Redesigning a minibinder for an SCP2 domain

The target was an SCP2 domain-containing protein from Actinomycetes. Its site was a largely hydrophobic, mostly helical surface formed by A90, M93, V94, M104, A105, M108, L111 and P112, with the charged K91, R96 and E115 alongside.

Target sequence: MTTPVLSPEWMQTYGELWNNTEATRQGLKKLSMVIEYRLAEDESRAGQIQVVLGEVVRAGAPADGVKPEFVLTANTDTWQRLGLGELPAAKAMVTREVKFRGPMAVAMANLPSLEAAMKMMGQIDGTDWSV

The starting design was a 74-residue minibinder that faced this site with its second helix (including I22, Y26, F30, Y33 and L37) and its third (including E48, M52, I56 and Y59).

Starting sequence: NNLSYEELLALGEEVVEETGSIPILYIYEFLKYAIELKENQGEFLDEETKEMIEEIIKYARIVIQKEAKKLAAQ

This is the structural model for those sequences.
């Protein structure tokens, strides 16, 4: 059985993994924000998490009326390479393979944990990367 | 303190080596990618990318110089 990348079900699994991963849960324990991931090929394919003091407290489709602090947009090949650790997140952001909208200083202050968050995308068994 | 990019990269490498800090290593690598892109493709980059690169370099310079000052005080 496969689960489409960034689907509500996929995002729930991602949030559970985040909460059980020290690099994200503990590494970001001072961070509270809404993070949204988008597919460049189809922007209706977006997933959102709400992080409160490092813990994902909501994961699923973008919530109505909620403005995310971080928005990351990339095609499925890029998301897959990030998840497999084949593309460093910093390089992807600089080259615009991942289009980032949000406070850059906050992203840079938290890079190790955000890199871990990107690599978690490759740790979800049965991900359907097709668009 | 307006170090050249070459001087800033050398300082960043030294700070990473002396501290062994993973967060600083990531900032140094982000700086390295940003400078490389600016120097290799500069005028061909769109304005949003140019602004992002300058923001990255500005932040990395602050962090690296702050850490270097702390090391000098030890």
């Amino acid at each position: 059985m496969t689960t489409p990348v960034l689907s509500p079900e996929w995002m729930q699994t991602y949030g559970e993994l985040w909460n059980n991963t020290e690099a994200t849960r503990q590494g970001l324990k001072k961070l509270s924000m809404v993070i949204e991931y988008r597919l460049a090929e189809d922007e209706s394919r977006a997933g959102q998490i709400q992080v409160v003091l490092g813990e994902v407290v909501r994961a699923g489709a973008p919530a109505d009326g909620v403005k995310p602090e971080f928005v990351l947009t990339a095609n499925t090949d890029t998301w897959q390479r990030l998840g497999l650790g084949e593309l460093p997140a910093a390089k992807a952001m600089v080259t615009r393979e991942v289009k980032f909208r949000g406070p850059m200083a906050v992203a840079m202050a938290n890079l190790p944990s955000l890199e871990a968050a990107m690599k978690m995308m490759g740790q979800i068994d049965g991900t359907d990367w097709s668009v | 303190n307006n170090l050249s990019y070459e001087e800033l990269l050398a300082l960043g490498e030294e700070v990473v080596e002396e501290t062994g800090s993973i967060p600083i290593l990531y900032i140094y690598e982000f700086l390295k990618y940003a400078i490389e892109l600016k120097e290799n493709q500069g005028e061909f980059l769109d304005e949003e990318t140019k602004e992002m690169i300058e923001e990255i370099i500005k932040y990395a310079r602050i962090v690296i110089q702050k850490e270097a000052k702390k090391l000098a005080a030890q």

All structures and binding effects described here came from computer prediction, not from laboratory measurement. Each round of substitutions was made in the working design, the best binder so far, and judged against it.

1. Y26Q, F30L and E55W were flagged as probably binding far more loosely than the working design. Binder Y26 had lain against target L111, P112 and E115, F30 against the hydrophobic center from A90 to L111, and E55 against M104. The variant could not be placed reliably, so its new contacts were unknown, and the loss could not be assigned to any one substitution.

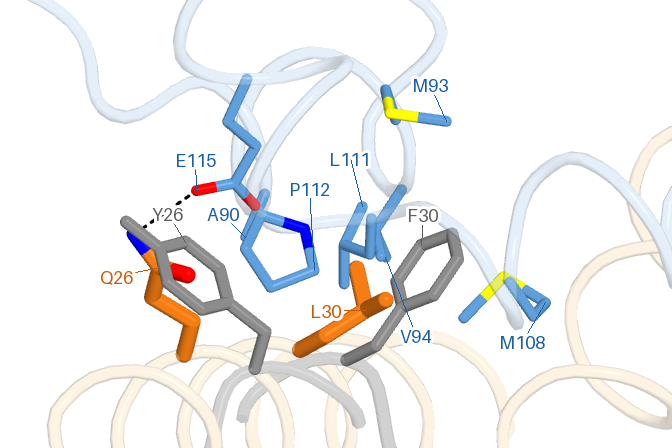
Binder substitutions F30L and Y26Q near target M93, V94, L111 and P112, with old side chains in gray, new ones in orange and target residues in blue. Each close-up shows one of several predicted models, with close polar atoms joined by dashes; the text follows the consensus of the predictions, so the two can differ.

2. The variant with I22R and I56L was predicted to underperform the working design by a wide margin. Binder I22 had touched target P112, and I56 had met M104 and M108. Arginine brought charge to a nonpolar contact, while leucine kept the size of isoleucine but moved its branch point. Either could have mattered, and no dependable complex emerged to tell them apart.

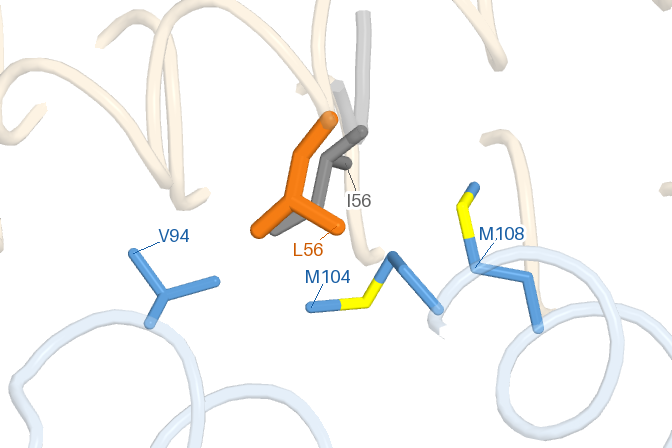
Binder I56L with target V94, M104 and M108.

3. After A34E, E55A and A60G, the interface was plausibly much less stable. Binder A34 and A60 had only grazed target V94 and M108, respectively, while E55 had rested on M104. The variant's placement was uncertain. A carboxylate beside a hydrophobic surface may have been costly, as may a glycine within a helix.

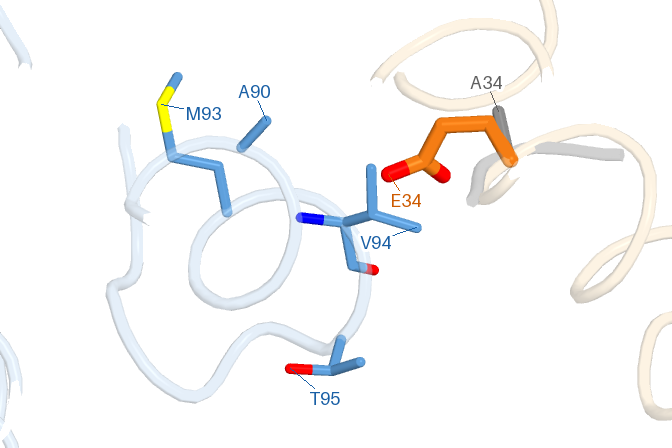
Binder A34E near target M93, V94 and T95, with the variant overlaid on the earlier design's pose.

4. Engineered into the working design, E48G, E55T and I56F greatly loosened predicted binding. Glycine removed the binder side chain that had formed a salt bridge with target R96, and the other substitutions reshaped the surface facing M104 and M108. Glycine and threonine also suit helices less well than glutamate does. Without a trustworthy model of the complex, these remained possible causes only.

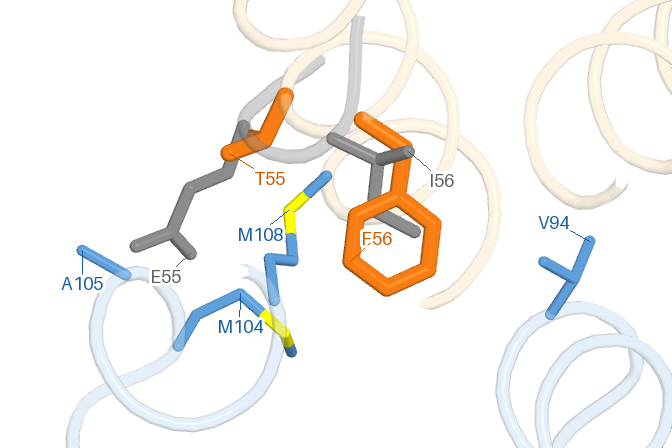
Binder I56F and E55T with target M104, A105 and M108.

5. Y59W was flagged as probably much weaker in binding than the working design. Binder Y59 had covered target A105 and M108. Tryptophan kept the aromatic character but added bulk, and the binder no longer settled into a credible position. The loss belonged to this lone substitution, although the contacts did not explain it.

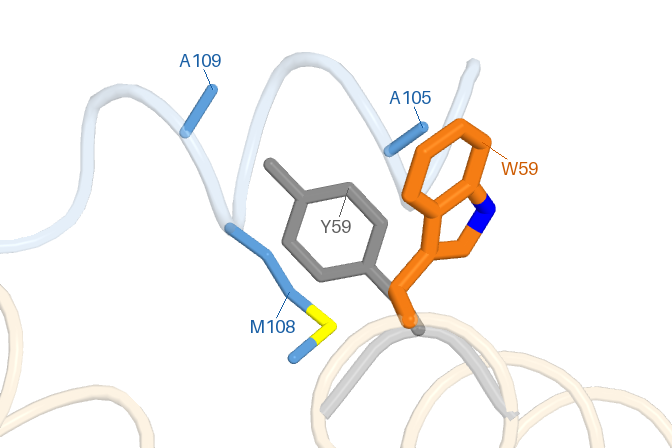
Binder Y59W with target A105, M108 and A109.

6. In predicted binding, the I22W variant fell short of the working design. Binder I22 had met only target P112, at one end of the site. Aromatic rings often stack well on proline, but no reliable arrangement was found here. One inference was that this position suited a compact nonpolar side chain better than a large one.

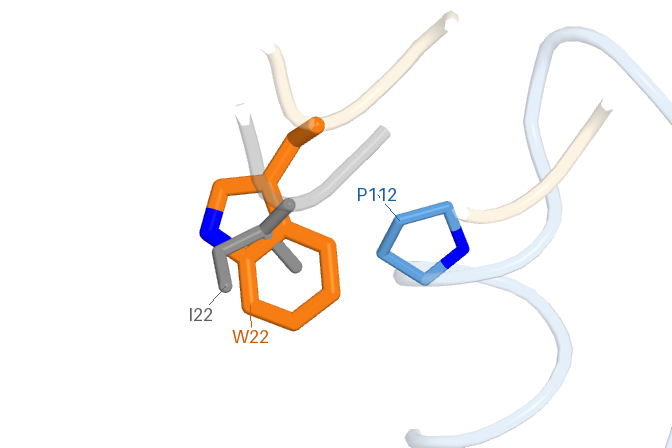
Binder I22W with target P112.

7. With Y26H, L37M and E55R, the interface was plausibly less stable. Histidine put a smaller, more polar ring where the binder had met target L111, P112 and E115. Methionine replaced the leucine beside V94, and arginine reversed the charge beside M104. The binding mode was left unresolved, as was each substitution's share of the loss.

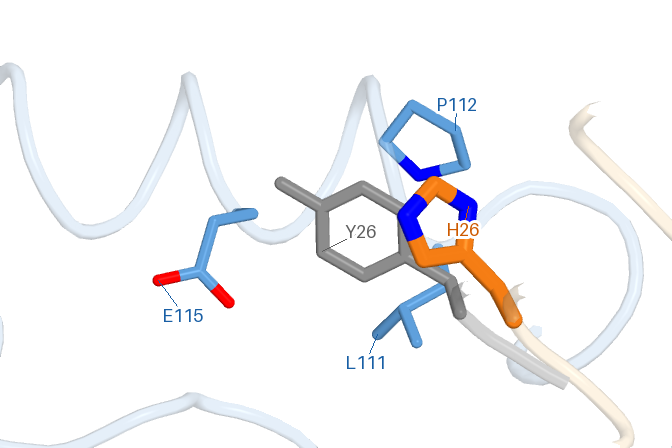
Binder Y26H with target L111, P112 and E115.

8. Introduced alone, Y26Q loosened predicted binding. A flexible amide replaced the binder ring that had lain on target L111, P112 and E115, and the new contacts could not be established. Glutamine was evidently a poor fit in this setting. The drop was smaller than in design 1, suggesting that F30L, E55W or both had added to that loss.

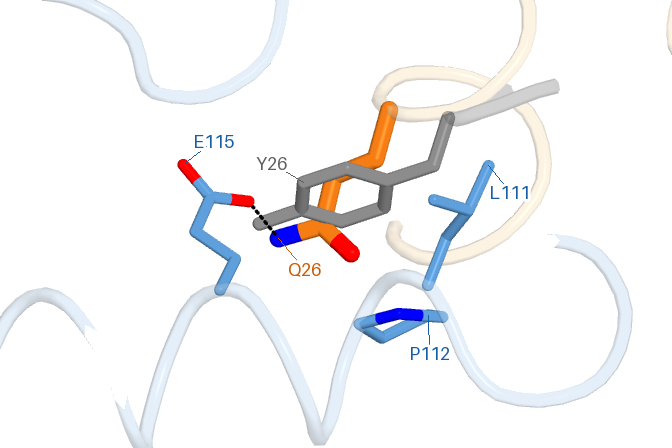
Binder Y26Q with target L111, P112 and E115.

9. Y33L, E55Y and Y59M were flagged as probably giving looser binding than the working design. Binder Y33 had spanned target A90, K91 and V94, E55 had touched M104, and Y59 had covered A105 and M108. Exchanging both tyrosines for aliphatic side chains may have cost broad, flat contact surfaces that the new ring at 55 did not replace. The modelled complex was too uncertain to check this.

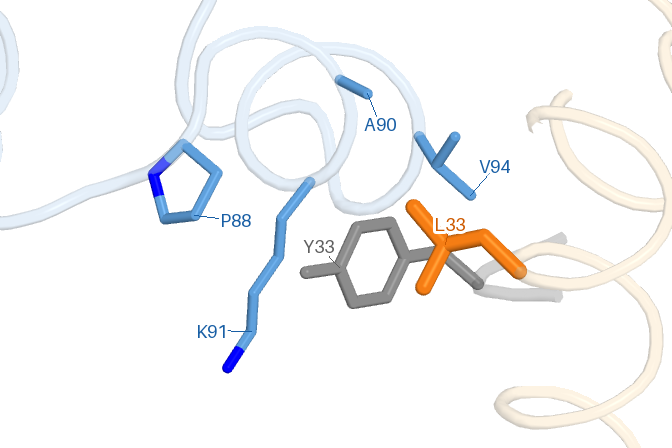
Binder Y33L with target P88, A90, K91 and V94.

10. The variant carrying I56Q and A60Q was expected to bind far less well than the working design. Both binder positions faced target M108, with I56 also reaching M104 and A60 making only glancing contact. No convincing placement was obtained. Amides pressed against methionines would give up water without finding good hydrogen-bond partners, which may account for the loss.

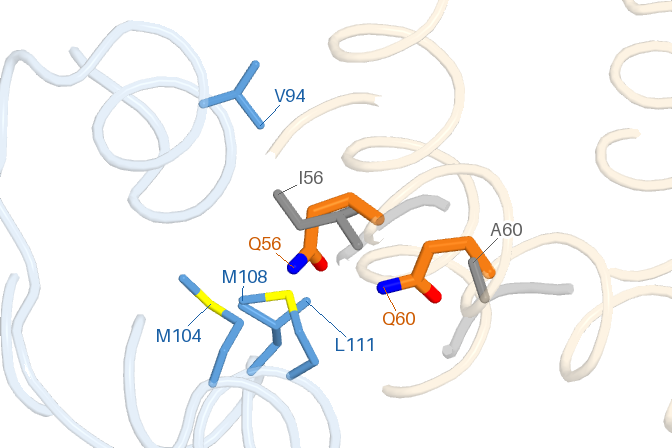
Binder I56Q and A60Q with target V94, M104, M108 and L111.

11. Following P23L and Y59W, the interface was plausibly about as stable as before. Binder P23 had only brushed target P112, whereas L23 lay against both A109 and P112. W59 met A105 and M108, as the tyrosine had. Since Y59W alone had fared much worse in design 5, the leucine appeared to compensate, perhaps through its added nonpolar contact. The starting sequence remained the working design.

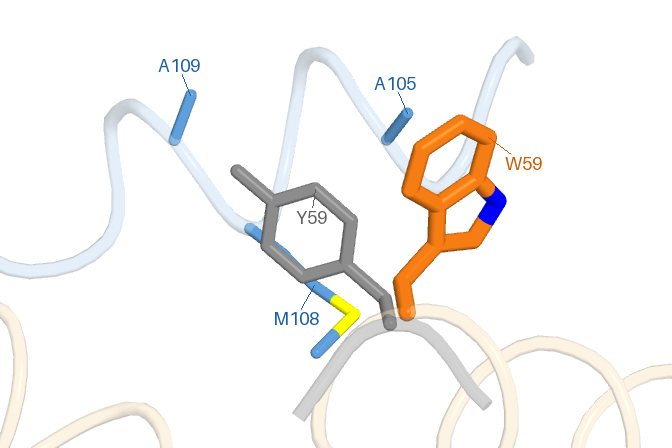
Binder Y59W with target A105, M108 and A109.

12. Built into the working design, Y26S, L37W and E48Y greatly tightened predicted binding. Binder S26 still touched target L111 and P112 but no longer reached E115, and W37 extended the contact with V94 to T95. Y48 gave up the salt bridge with R96, yet stayed against that arginine and formed a hydrogen bond to the backbone of target F100. Elsewhere, binder M52 lost touch with target M93.

The larger aromatic surfaces may have supplied the gain, but no substitution was tested alone. The result did show that neither the ring at 26 nor the salt bridge was indispensable. All three substitutions were carried into the new working design.

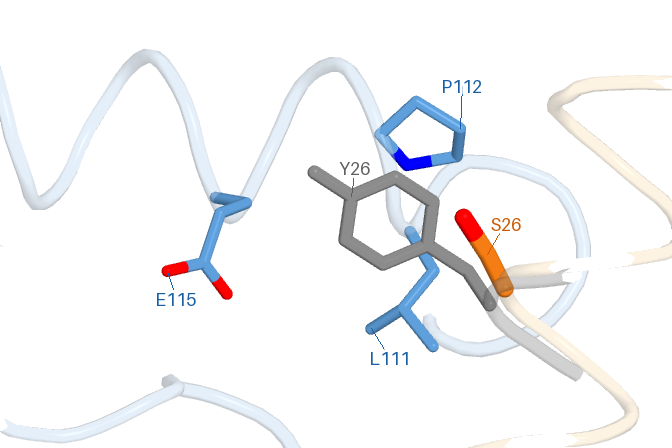
Binder Y26S with target L111, P112 and E115.

13. F30Q with Y48R was flagged as probably far looser in binding than the new working design. Glutamine put a polar group where binder F30 had met target A90, M93, V94, M104, M108 and L111. Arginine replaced the tyrosine that had bonded to the F100 backbone and set a positive charge near target R96. Polar burial and charge repulsion were both reasonable explanations, but the variant had no well-defined position on the target.

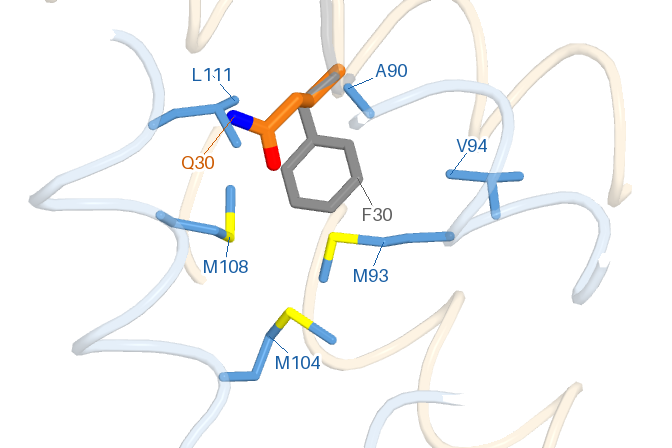
Binder F30Q near target M93, V94, M108 and L111, with the variant superimposed on the earlier design's pose.

14. The F30M variant's predicted binding outperformed that of the working design. Binder M30 kept the contacts with target A90, M93, V94, M108 and L111 and lost the one with M104, while binder A34 settled against V94. A flexible, unbranched, nonpolar side chain may have fitted this surface more closely than a rigid ring. That reading also fitted the poor results with branched leucine and polar glutamine, though neither had been tried alone. F30M was kept.

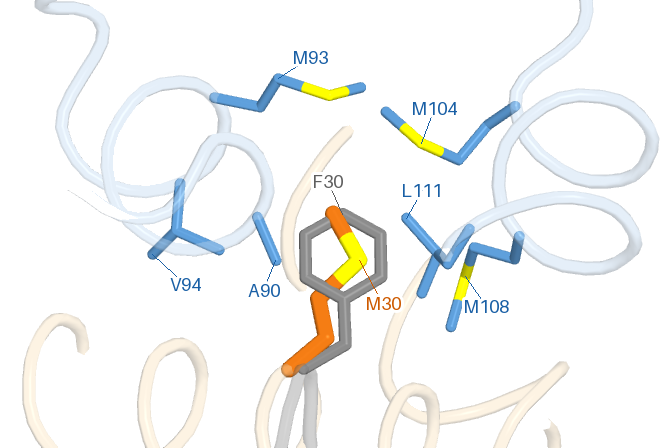
Binder F30M with target A90, M93, V94, M104, M108 and L111.

15. After I27V, Y33W and A34L, the interface was plausibly far less stable. Binder I27 had by then only skimmed target M108 and L111, and V27 made no lasting contact. W33 kept K91 and gained T95 but lost P88, A90 and V94, while L34 stayed on V94.

The whole binder shifted. Its D46 formed a salt bridge with target R96, and its M52 and I53 gained M93 and V94, respectively, but I22 lost P112 and S26 lost both L111 and P112. Extra bulk at 33 and 34 may have levered the second helix away from that end of the site. The substitutions were discarded.

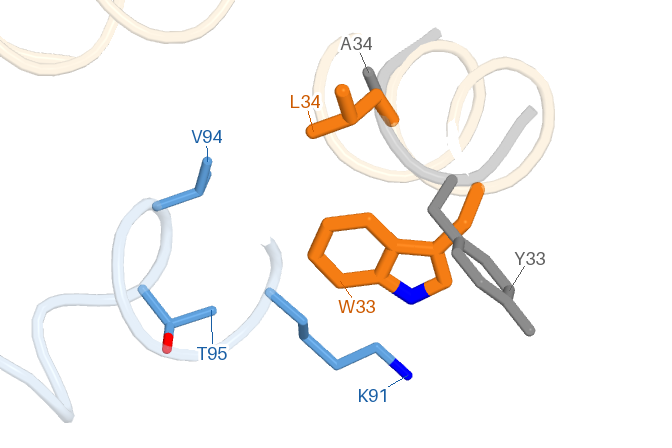
Binder Y33W and A34L with target K91, V94 and T95, with the old binder overlaid on the new pose.

16. Added to the working design, P23L and E47K tightened predicted binding. Binder L23 reached target A109 as well as P112, which the proline had already touched, while position 47 made no persistent contact as either glutamate or lysine. The leucine's wider nonpolar contact was the likelier cause, in keeping with design 11, but an indirect effect of the charge reversal could not be excluded. Both substitutions were kept.

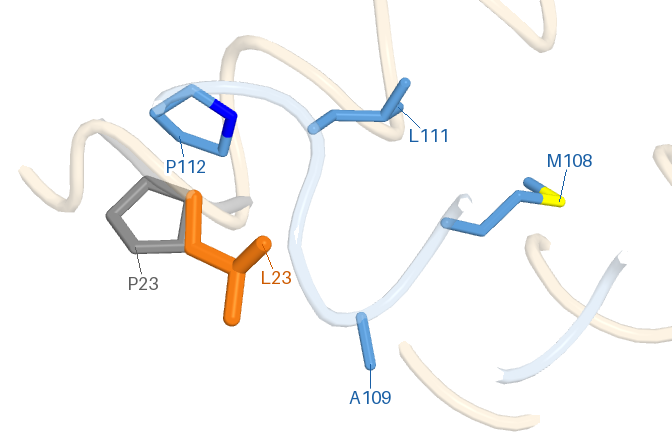
Binder P23L with target M108, A109, L111 and P112.

Design 16 was the best overall, combining P23L, Y26S, F30M, L37W, E47K and E48Y. It was predicted to bind far better than the starting design, with a confidently modelled interface.

Final sequence: NNLSYEELLALGEEVVEETGSILILSIYEMLKYAIEWKENQGEFLDKYTKEMIEEIIKYARIVIQKEAKKLAAQ

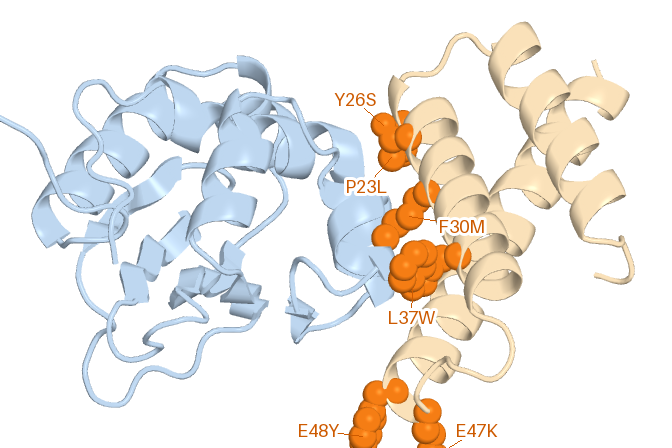
The whole final complex, with the target in pale blue, the binder in pale orange and side chains that differ from the start as orange spheres.

For this target, the predictions favored a mostly nonpolar binder face built around a flexible methionine at 30, against target A90, M93, V94, M108 and L111. Toward target A109, L111 and P112, they favored aliphatic I22 and L23 beside a small S26. Around target V94, they favored aromatic Y33 and W37 with a small A34. On the third helix, M52, I56 and Y59 covered target M104, A105 and M108, with T49 near R96 and E55 against M104. Tyrosine at 48 belonged to the favored combination, although it was not among the final model's contacts.

The clearest things to avoid were tryptophan at 22, glutamine at 26, and tryptophan at 59 without L23. On the weaker evidence of combined substitutions, the predictions also disfavored polar side chains at 30, 34, 56 and 60, glycine in the third helix, arginine near target R96, and added bulk at 33 and 34.